Editing a nanobody against a bacterial YcfA-like protein

Target, the YcfA-like protein: MHRLNKIQKILKTYKLQVVNTKKGKHPFKVKGIILGTTRHHTYPLKVHGKNPEISKSYLNGIIEEFNLPGNAFTT

Starting nanobody, numbered sequentially along the chain: QVQLQESGGGLVQPGGSLRLSCAASGSISNWNRAGWYRQTPGNQRELVATITSLGRTDYADSLKGRFTISRENAENTVYLQMNSLKPEDTAIYYCKYRIVYPGGIVINYWGQGTQVTVSS

The predicted pose of the binder on its target:
């Protein structure tokens, strides 16, 4: 189980960022280039709070949507 | 640093089956996607099937239902089960792994290829 701060640090190593919006049902989003492509993508995170826990299903979604390695959020 | 070895190709009659194997050596713990491609003389390599590190599969439309991709994580091996083979499936079949390194660096590794010939 990972909190947003840890996830954000990991995503930075793949040149992805987490942004916070104040509108809608998705206050956080993962943004960046889908790895191995030139296409920019945004993936919403339906979580709230300053440093929420990020579910495994969200982590898997990030991996799939941005072409991250399957072990991106493990050791 | 990653080496891929295909096996399981050969000569088979129409309607027959073959199972291709792709064994990976070296570190693939940070792989993202693996797959099978095929090529005939004078043509570009075409997608056959892919499987992601999370198990999602995708197939060329014309091959869906006849070909099945699978992967054995413990053995670093990806398989292609080819059923109901037709002469038009004759090609060199290549295995591919996509490895993602820190910094967003993506490197594709290819095998040497294995010949599949479907003929009477």
């Amino acid at each position: 189980m990972h909190r947003l701060n840890k996830i954000q640090k990991i995503l930075k190593t793949y040149k992805l960022q987490v942004v916070n919006t104040k509108k809608g049902k998705h206050p956080f989003k993962v943004k960046g280039i889908i790895l191995g492509t030139t296409r920019h993508h945004t993936y919403p995170l339906k979580v709230h709070g300053k440093n929420p826990e990020i579910s495994k299903s969200y982590l898997n979604g990030i991996i799939e949507e941005f072409n991250l390695p399957g072990n991106a959020f493990t050791t | 640093q990653v080496q891929l070895q295909e096996s399981g190709g050969g000569l088979v009659q129409p309607g027959g089956s073959l199972r291709l194997s792709c064994a990976a050596s070296g570190s693939i713990s940070n792989w993202n996607r693996a797959g099978w491609y095929r090529q005939t003389p004078g043509n570009q390599r075409e997608l056959v099937a892919t499987i992601t590190s999370l198990g999602r599969t995708d197939y060329a439309d014309s091959l869906k239902g006849r070909f099945t991709i699978s992967r054995e994580n413990a053995e670093n091996t990806v398989y292609l089960q080819m059923n109901s083979l037709k002469p038009e499936d004759t090609a060199i079949y290549y295995c591919k792994y996509r490895i993602v390194y820190p910094g967003g660096i993506v490197i594709n590794y290819w095998g040497q290829g294995t010949q599949v010939t479907v003929s009477s």

All structures and binding effects described here are computed, and none has been measured.

1. What does G103F do in the binder's CDR3? The variant underperforms in silico. G103 makes a backbone-to-backbone hydrogen bond with target T13, whereas phenylalanine leaves the nanobody without a reliable placement. The loop may need glycine's flexibility or small size here.

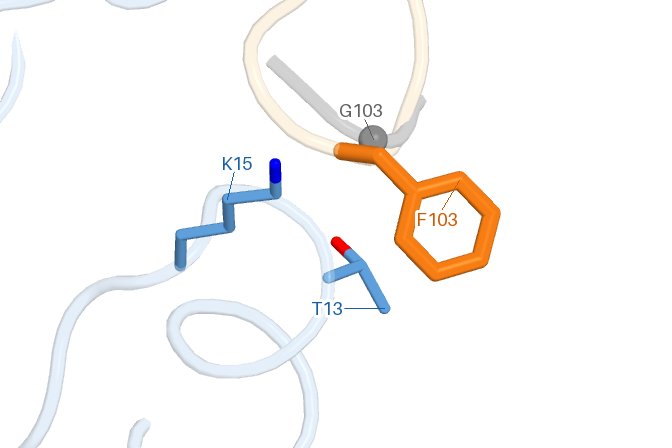
G103F near target T13 and K15, with the old side chain in gray, the new one in orange and target residues in blue. Dashes in these pictures mark polar contacts in a single prediction; some don't hold up in repeat predictions, and the text doesn't count them.

2. How does N32L, in CDR1, compare with the parent sequence? The modelled interaction gets weaker. Binder N32 rests against target N67 and hydrogen-bonds to the backbone of N67 and L68. Leucine is similar in size but lacks the amide, which may be why no dependable binding arrangement emerges.

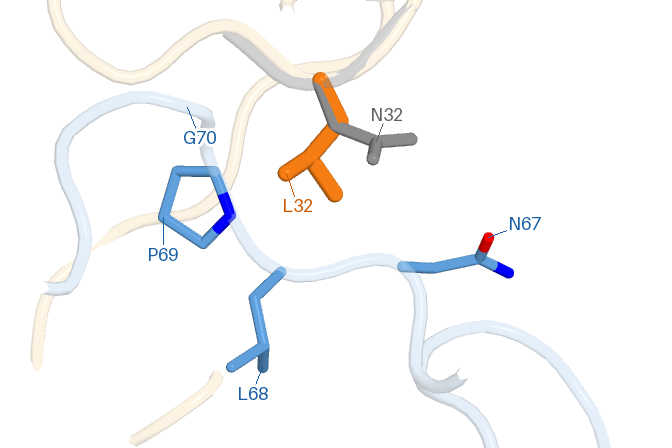
N32L laid onto the earlier design's pose, beside target N67, L68, P69 and G70.

3. What about N32G at the same position? It underperforms in silico, with its placement uncertain. Glycine removes the side chain that meets target N67 and L68. Since both a greasy replacement and an empty space fare poorly, the amide's hydrogen bonds probably matter.

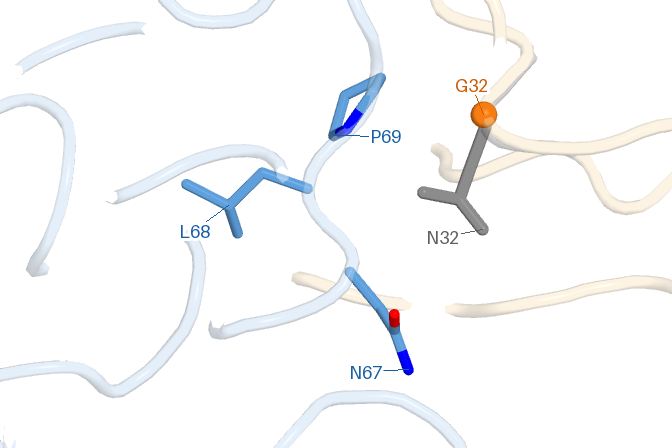
N32G laid onto the earlier design's pose, beside target N67, L68 and P69.

4. What follows from V106L in CDR3? The modelled interaction stays about the same. Leucine lies against target L35 and G36 just as valine does, so this loop patch seems to accept either nonpolar side chain. The parent sequence keeps valine.

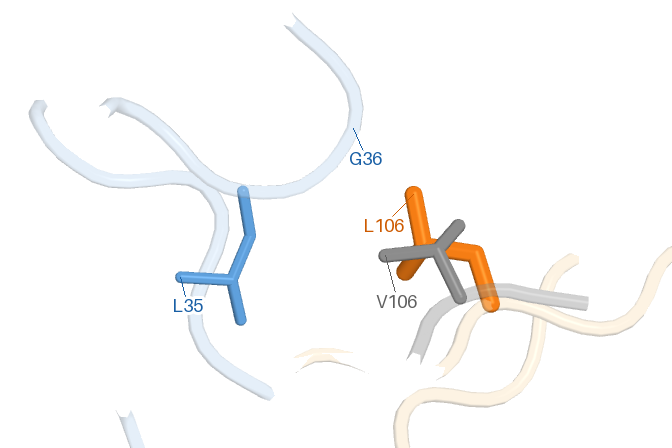
V106L beside target L35 and G36.

5. How do S29Y, W31M and G104V fare together? They underperform in silico. In the parent sequence, the S29 backbone hydrogen-bonds to target N71, W31 grazes target P69 and G70, and G104 brushes target T13, Y14 and L35. The variant cannot be placed reliably, and no single edit can be blamed.

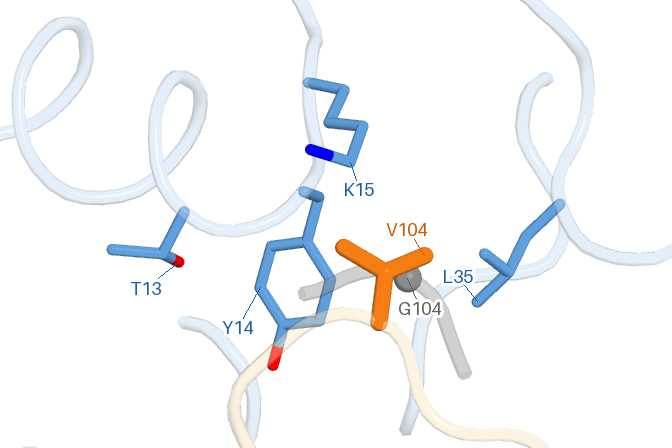
G104V near target T13, Y14, K15 and L35.

6. What happens with S53N in CDR2? The modelled interaction weakens. Binder S53 hydrogen-bonds to the backbone of target G70, while the asparagine variant has no trustworthy position on the target. Asparagine is also polar, but its longer reach may not fit so close to the target's main chain.

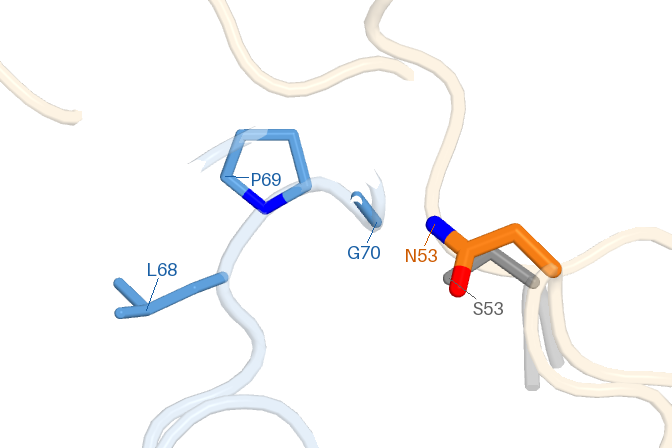
S53N near target L68, P69 and G70.

7. What is the effect of V100L in CDR3? This variant underperforms in silico. Binder V100 nestles against target Y14 and P69, and with leucine the arrangement becomes uncertain. Both side chains are nonpolar, so size or branching is the likely difficulty.

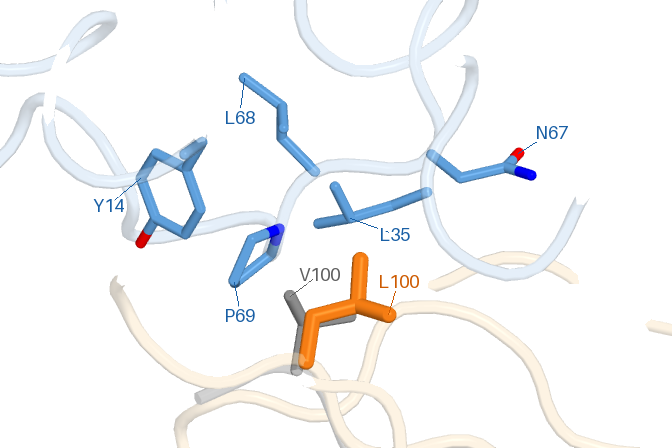
V100L among target Y14, L35, N67, L68 and P69.

8. How does G104I fare as a single edit? The modelled interaction gets weaker. Binder G104 only skims target T13, Y14 and L35, and isoleucine yields no credible placement. A bulky, branched residue may crowd this spot or strain the loop, which could also apply to valine in variant 5.

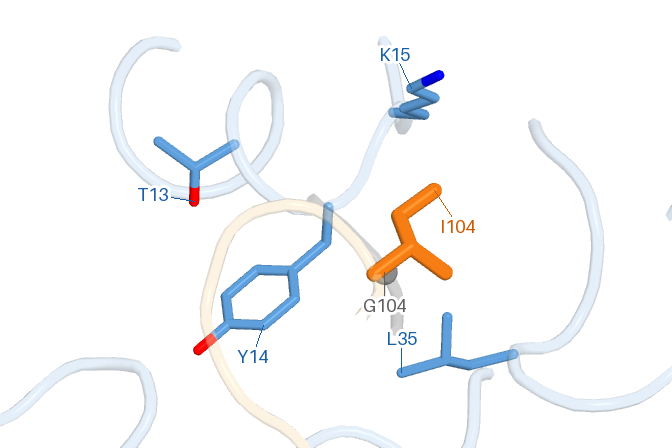
G104I near target T13, Y14, K15 and L35.

9. What does L54K do in CDR2? It underperforms in silico. Binder L54 lies against N60, I63 and E64 on a target helix. Lysine could in principle pair with E64, yet the variant finds no clear position, suggesting that this site favors nonpolar packing over a charge.

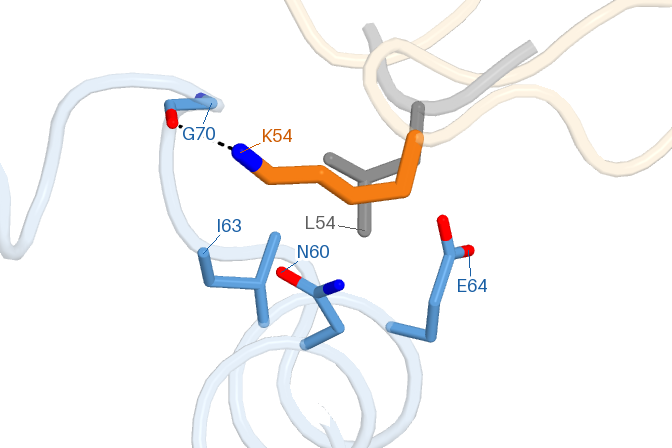
L54K near target N60, I63, E64 and G70.

10. What comes of N108D in CDR3? The variant outperforms in silico and becomes the parent sequence. Neither asparagine nor aspartate stays in touch with the target, so contacts do not explain the gain. An indirect effect of the negative charge on the loop is possible.

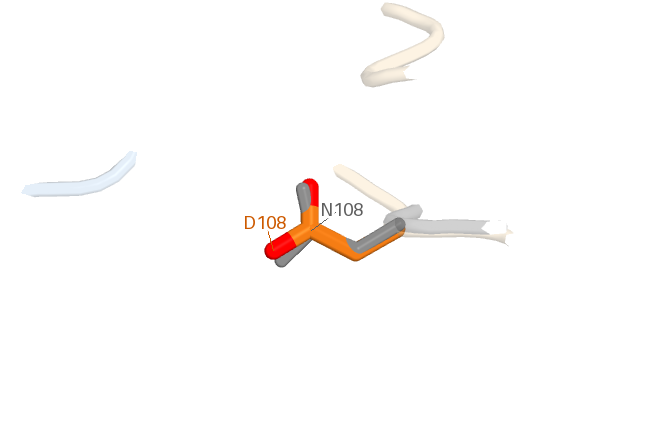
N108D, with no target residue close enough to be drawn.

11. What if S29T, N30I and R56Y are combined? The modelled interaction gets weaker. Binder position 29 loses its backbone hydrogen bond to target N71, while I30 presses on target P69 and N71, which N30 only grazed. Y56 gives up arginine's salt bridge to target E64, lying instead against target K56, S57 and N60 and hydrogen-bonding to the S57 backbone.

The nanobody also shifts. Its N32, R33 and T52 gain hydrogen bonds to the target's I63 backbone, E64 backbone and N60, respectively. However, binder S53 parts from target G70, binder L54 from target E64, and binder V100 from target Y14. The new contacts apparently do not repay these losses.

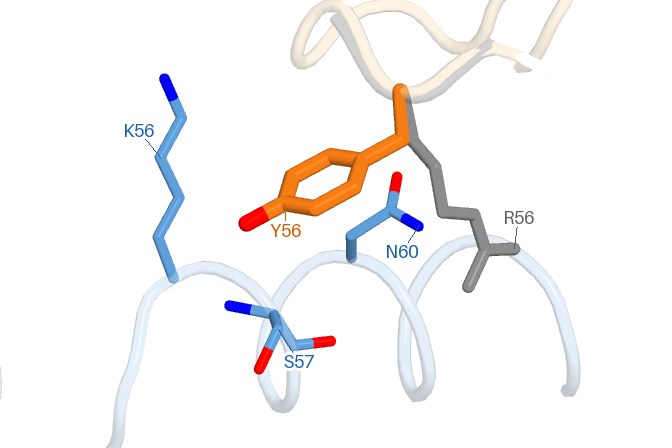
R56Y with the old binder laid onto the new pose, beside target K56, S57 and N60.

12. How does N32Y compare? It underperforms in silico and cannot be positioned with confidence. Tyrosine can hydrogen-bond, but its hydroxyl sits at the far end of a large ring. As with leucine and glycine, the likely loss is a compact amide that reaches the backbone of target N67 and L68.

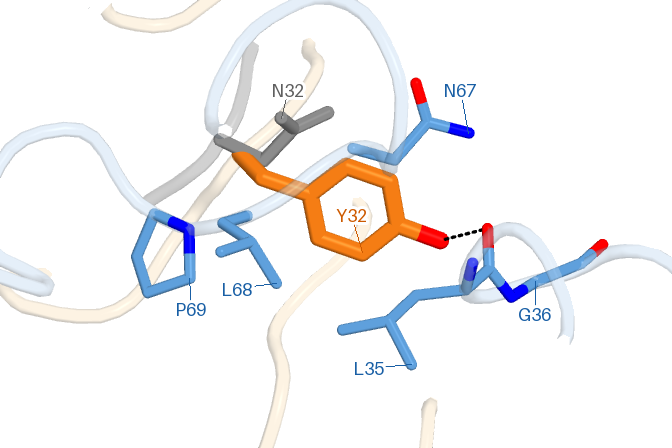
N32Y near target L35, G36, N67, L68 and P69.

13. What does G104A do? The modelled interaction gets stronger, and the edit joins N108D in the parent sequence. Where glycine made only glancing contact, binder A104 sits against target Y14, K15 and L35 and forms a backbone-to-backbone hydrogen bond with target T13. A methyl group seems to fill a space too tight for isoleucine.

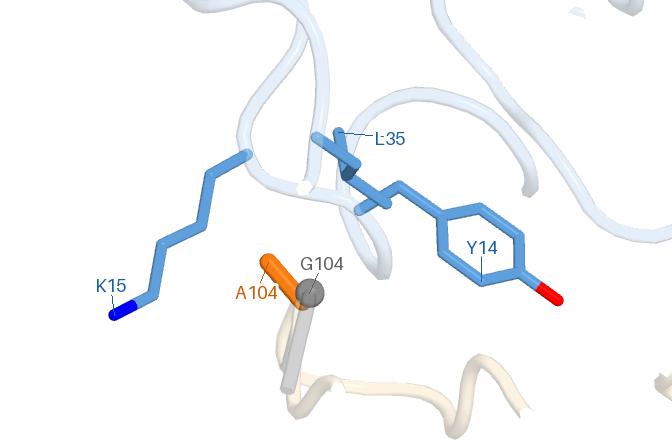
G104A beside target Y14, K15 and L35.

14. How do S29E, D58N and Y101R fare together? They perform about the same in silico and are not kept. Binder E29 retains the bond to target N71, which uses the binder's backbone. Position 58 makes no lasting contact either way, and R101 grazes target Y14 as tyrosine did. Binder T52 regains a hydrogen bond to target E64, present in the starting design, and binder P102 settles against target Y14, without a net benefit.

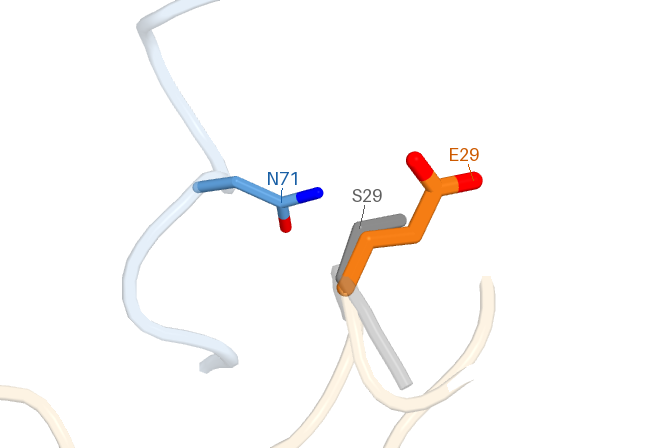
S29E beside target N71.

15. What results from R33V, R98E and Y101R? The variant underperforms in silico. Binder V33 cannot make arginine's hydrogen bond to target N67, and positions 98 and 101 lose their light contacts with target G36 and Y14. Hydrogen bonds also vanish between binder W31 and target G70, binder N32 and target L68, and binder G103 and target T13. New ones from binder T52 and R56 to target E64 evidently do not compensate. R33V is a plausible cause, but it is not tested alone.

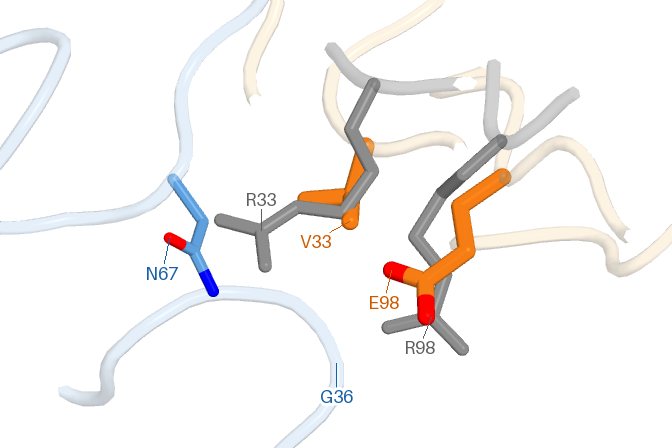
R33V and R98E near target G36 and N67.

16. What about S29E, T52G and R98E together? The modelled interaction strengthens, and all three edits are kept. Their own contacts hardly change: binder E29 keeps the backbone bond to target N71, position 52 has no persistent contact before or after, and E98 brushes target G36 as arginine did.

The differences lie nearby. Binder N32 now rests against target L68 and P69, and binder S53 takes over its hydrogen bond to the L68 backbone. Binder W31 loses its backbone bond to target G70, and binder R56 forms its salt bridge with target E65 instead of E64. A closer fit to the target loop may explain the gain, though no single edit can be credited.

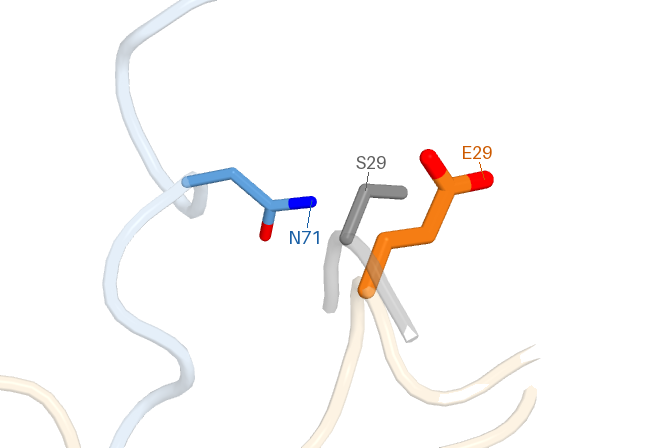
S29E beside target N71.

Variant 16 is the best overall, carrying S29E, T52G, R98E, G104A and N108D. It far outperforms the starting design in silico, although its predicted interface is only moderately certain.

Final nanobody: QVQLQESGGGLVQPGGSLRLSCAASGSIENWNRAGWYRQTPGNQRELVATIGSLGRTDYADSLKGRFTISRENAENTVYLQMNSLKPEDTAIYYCKYEIVYPGAIVIDYWGQGTQVTVSS

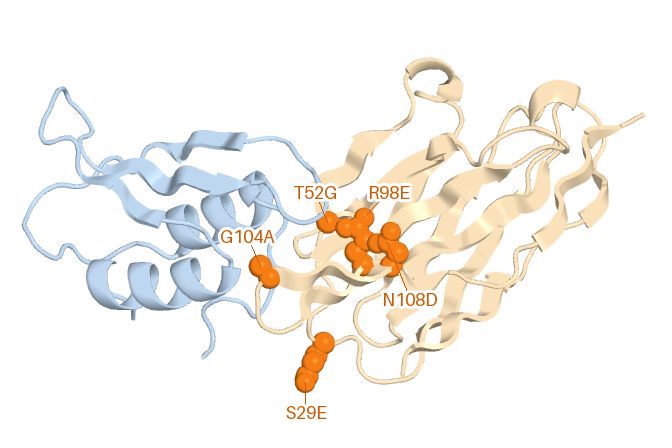
The final complex, with the target in pale blue, the binder in pale orange and side chains that differ from the start as orange spheres.

For this target, the predictions favor compact polar side chains facing its loop from N67 to N71. Binder N32 and S53 hydrogen-bond to that loop's backbone, and every replacement tried for them underperforms. Binder N30 and the backbone at position 29 hold target N71.

Elsewhere they favor nonpolar side chains of well-matched size. Binder L54 covers target N60, I63 and E64, with binder R56 nearby supplying a positive charge for target E64 or E65. In CDR3, V100 meets target Y14, L35 and P69, A104 fits against target Y14 and K15, and either valine or leucine at 106 suits target L35 and G36. Aspartate at binder 108 is also favored, for reasons the contacts do not show.

The predictions argue against phenylalanine at binder 103, large branched residues at 104, lysine at 54, and even modest enlargement at 53 or 100. With less certainty, they also discourage combinations that trade away the contacts on target Y14 and G70 for new ones along the helix bearing E64.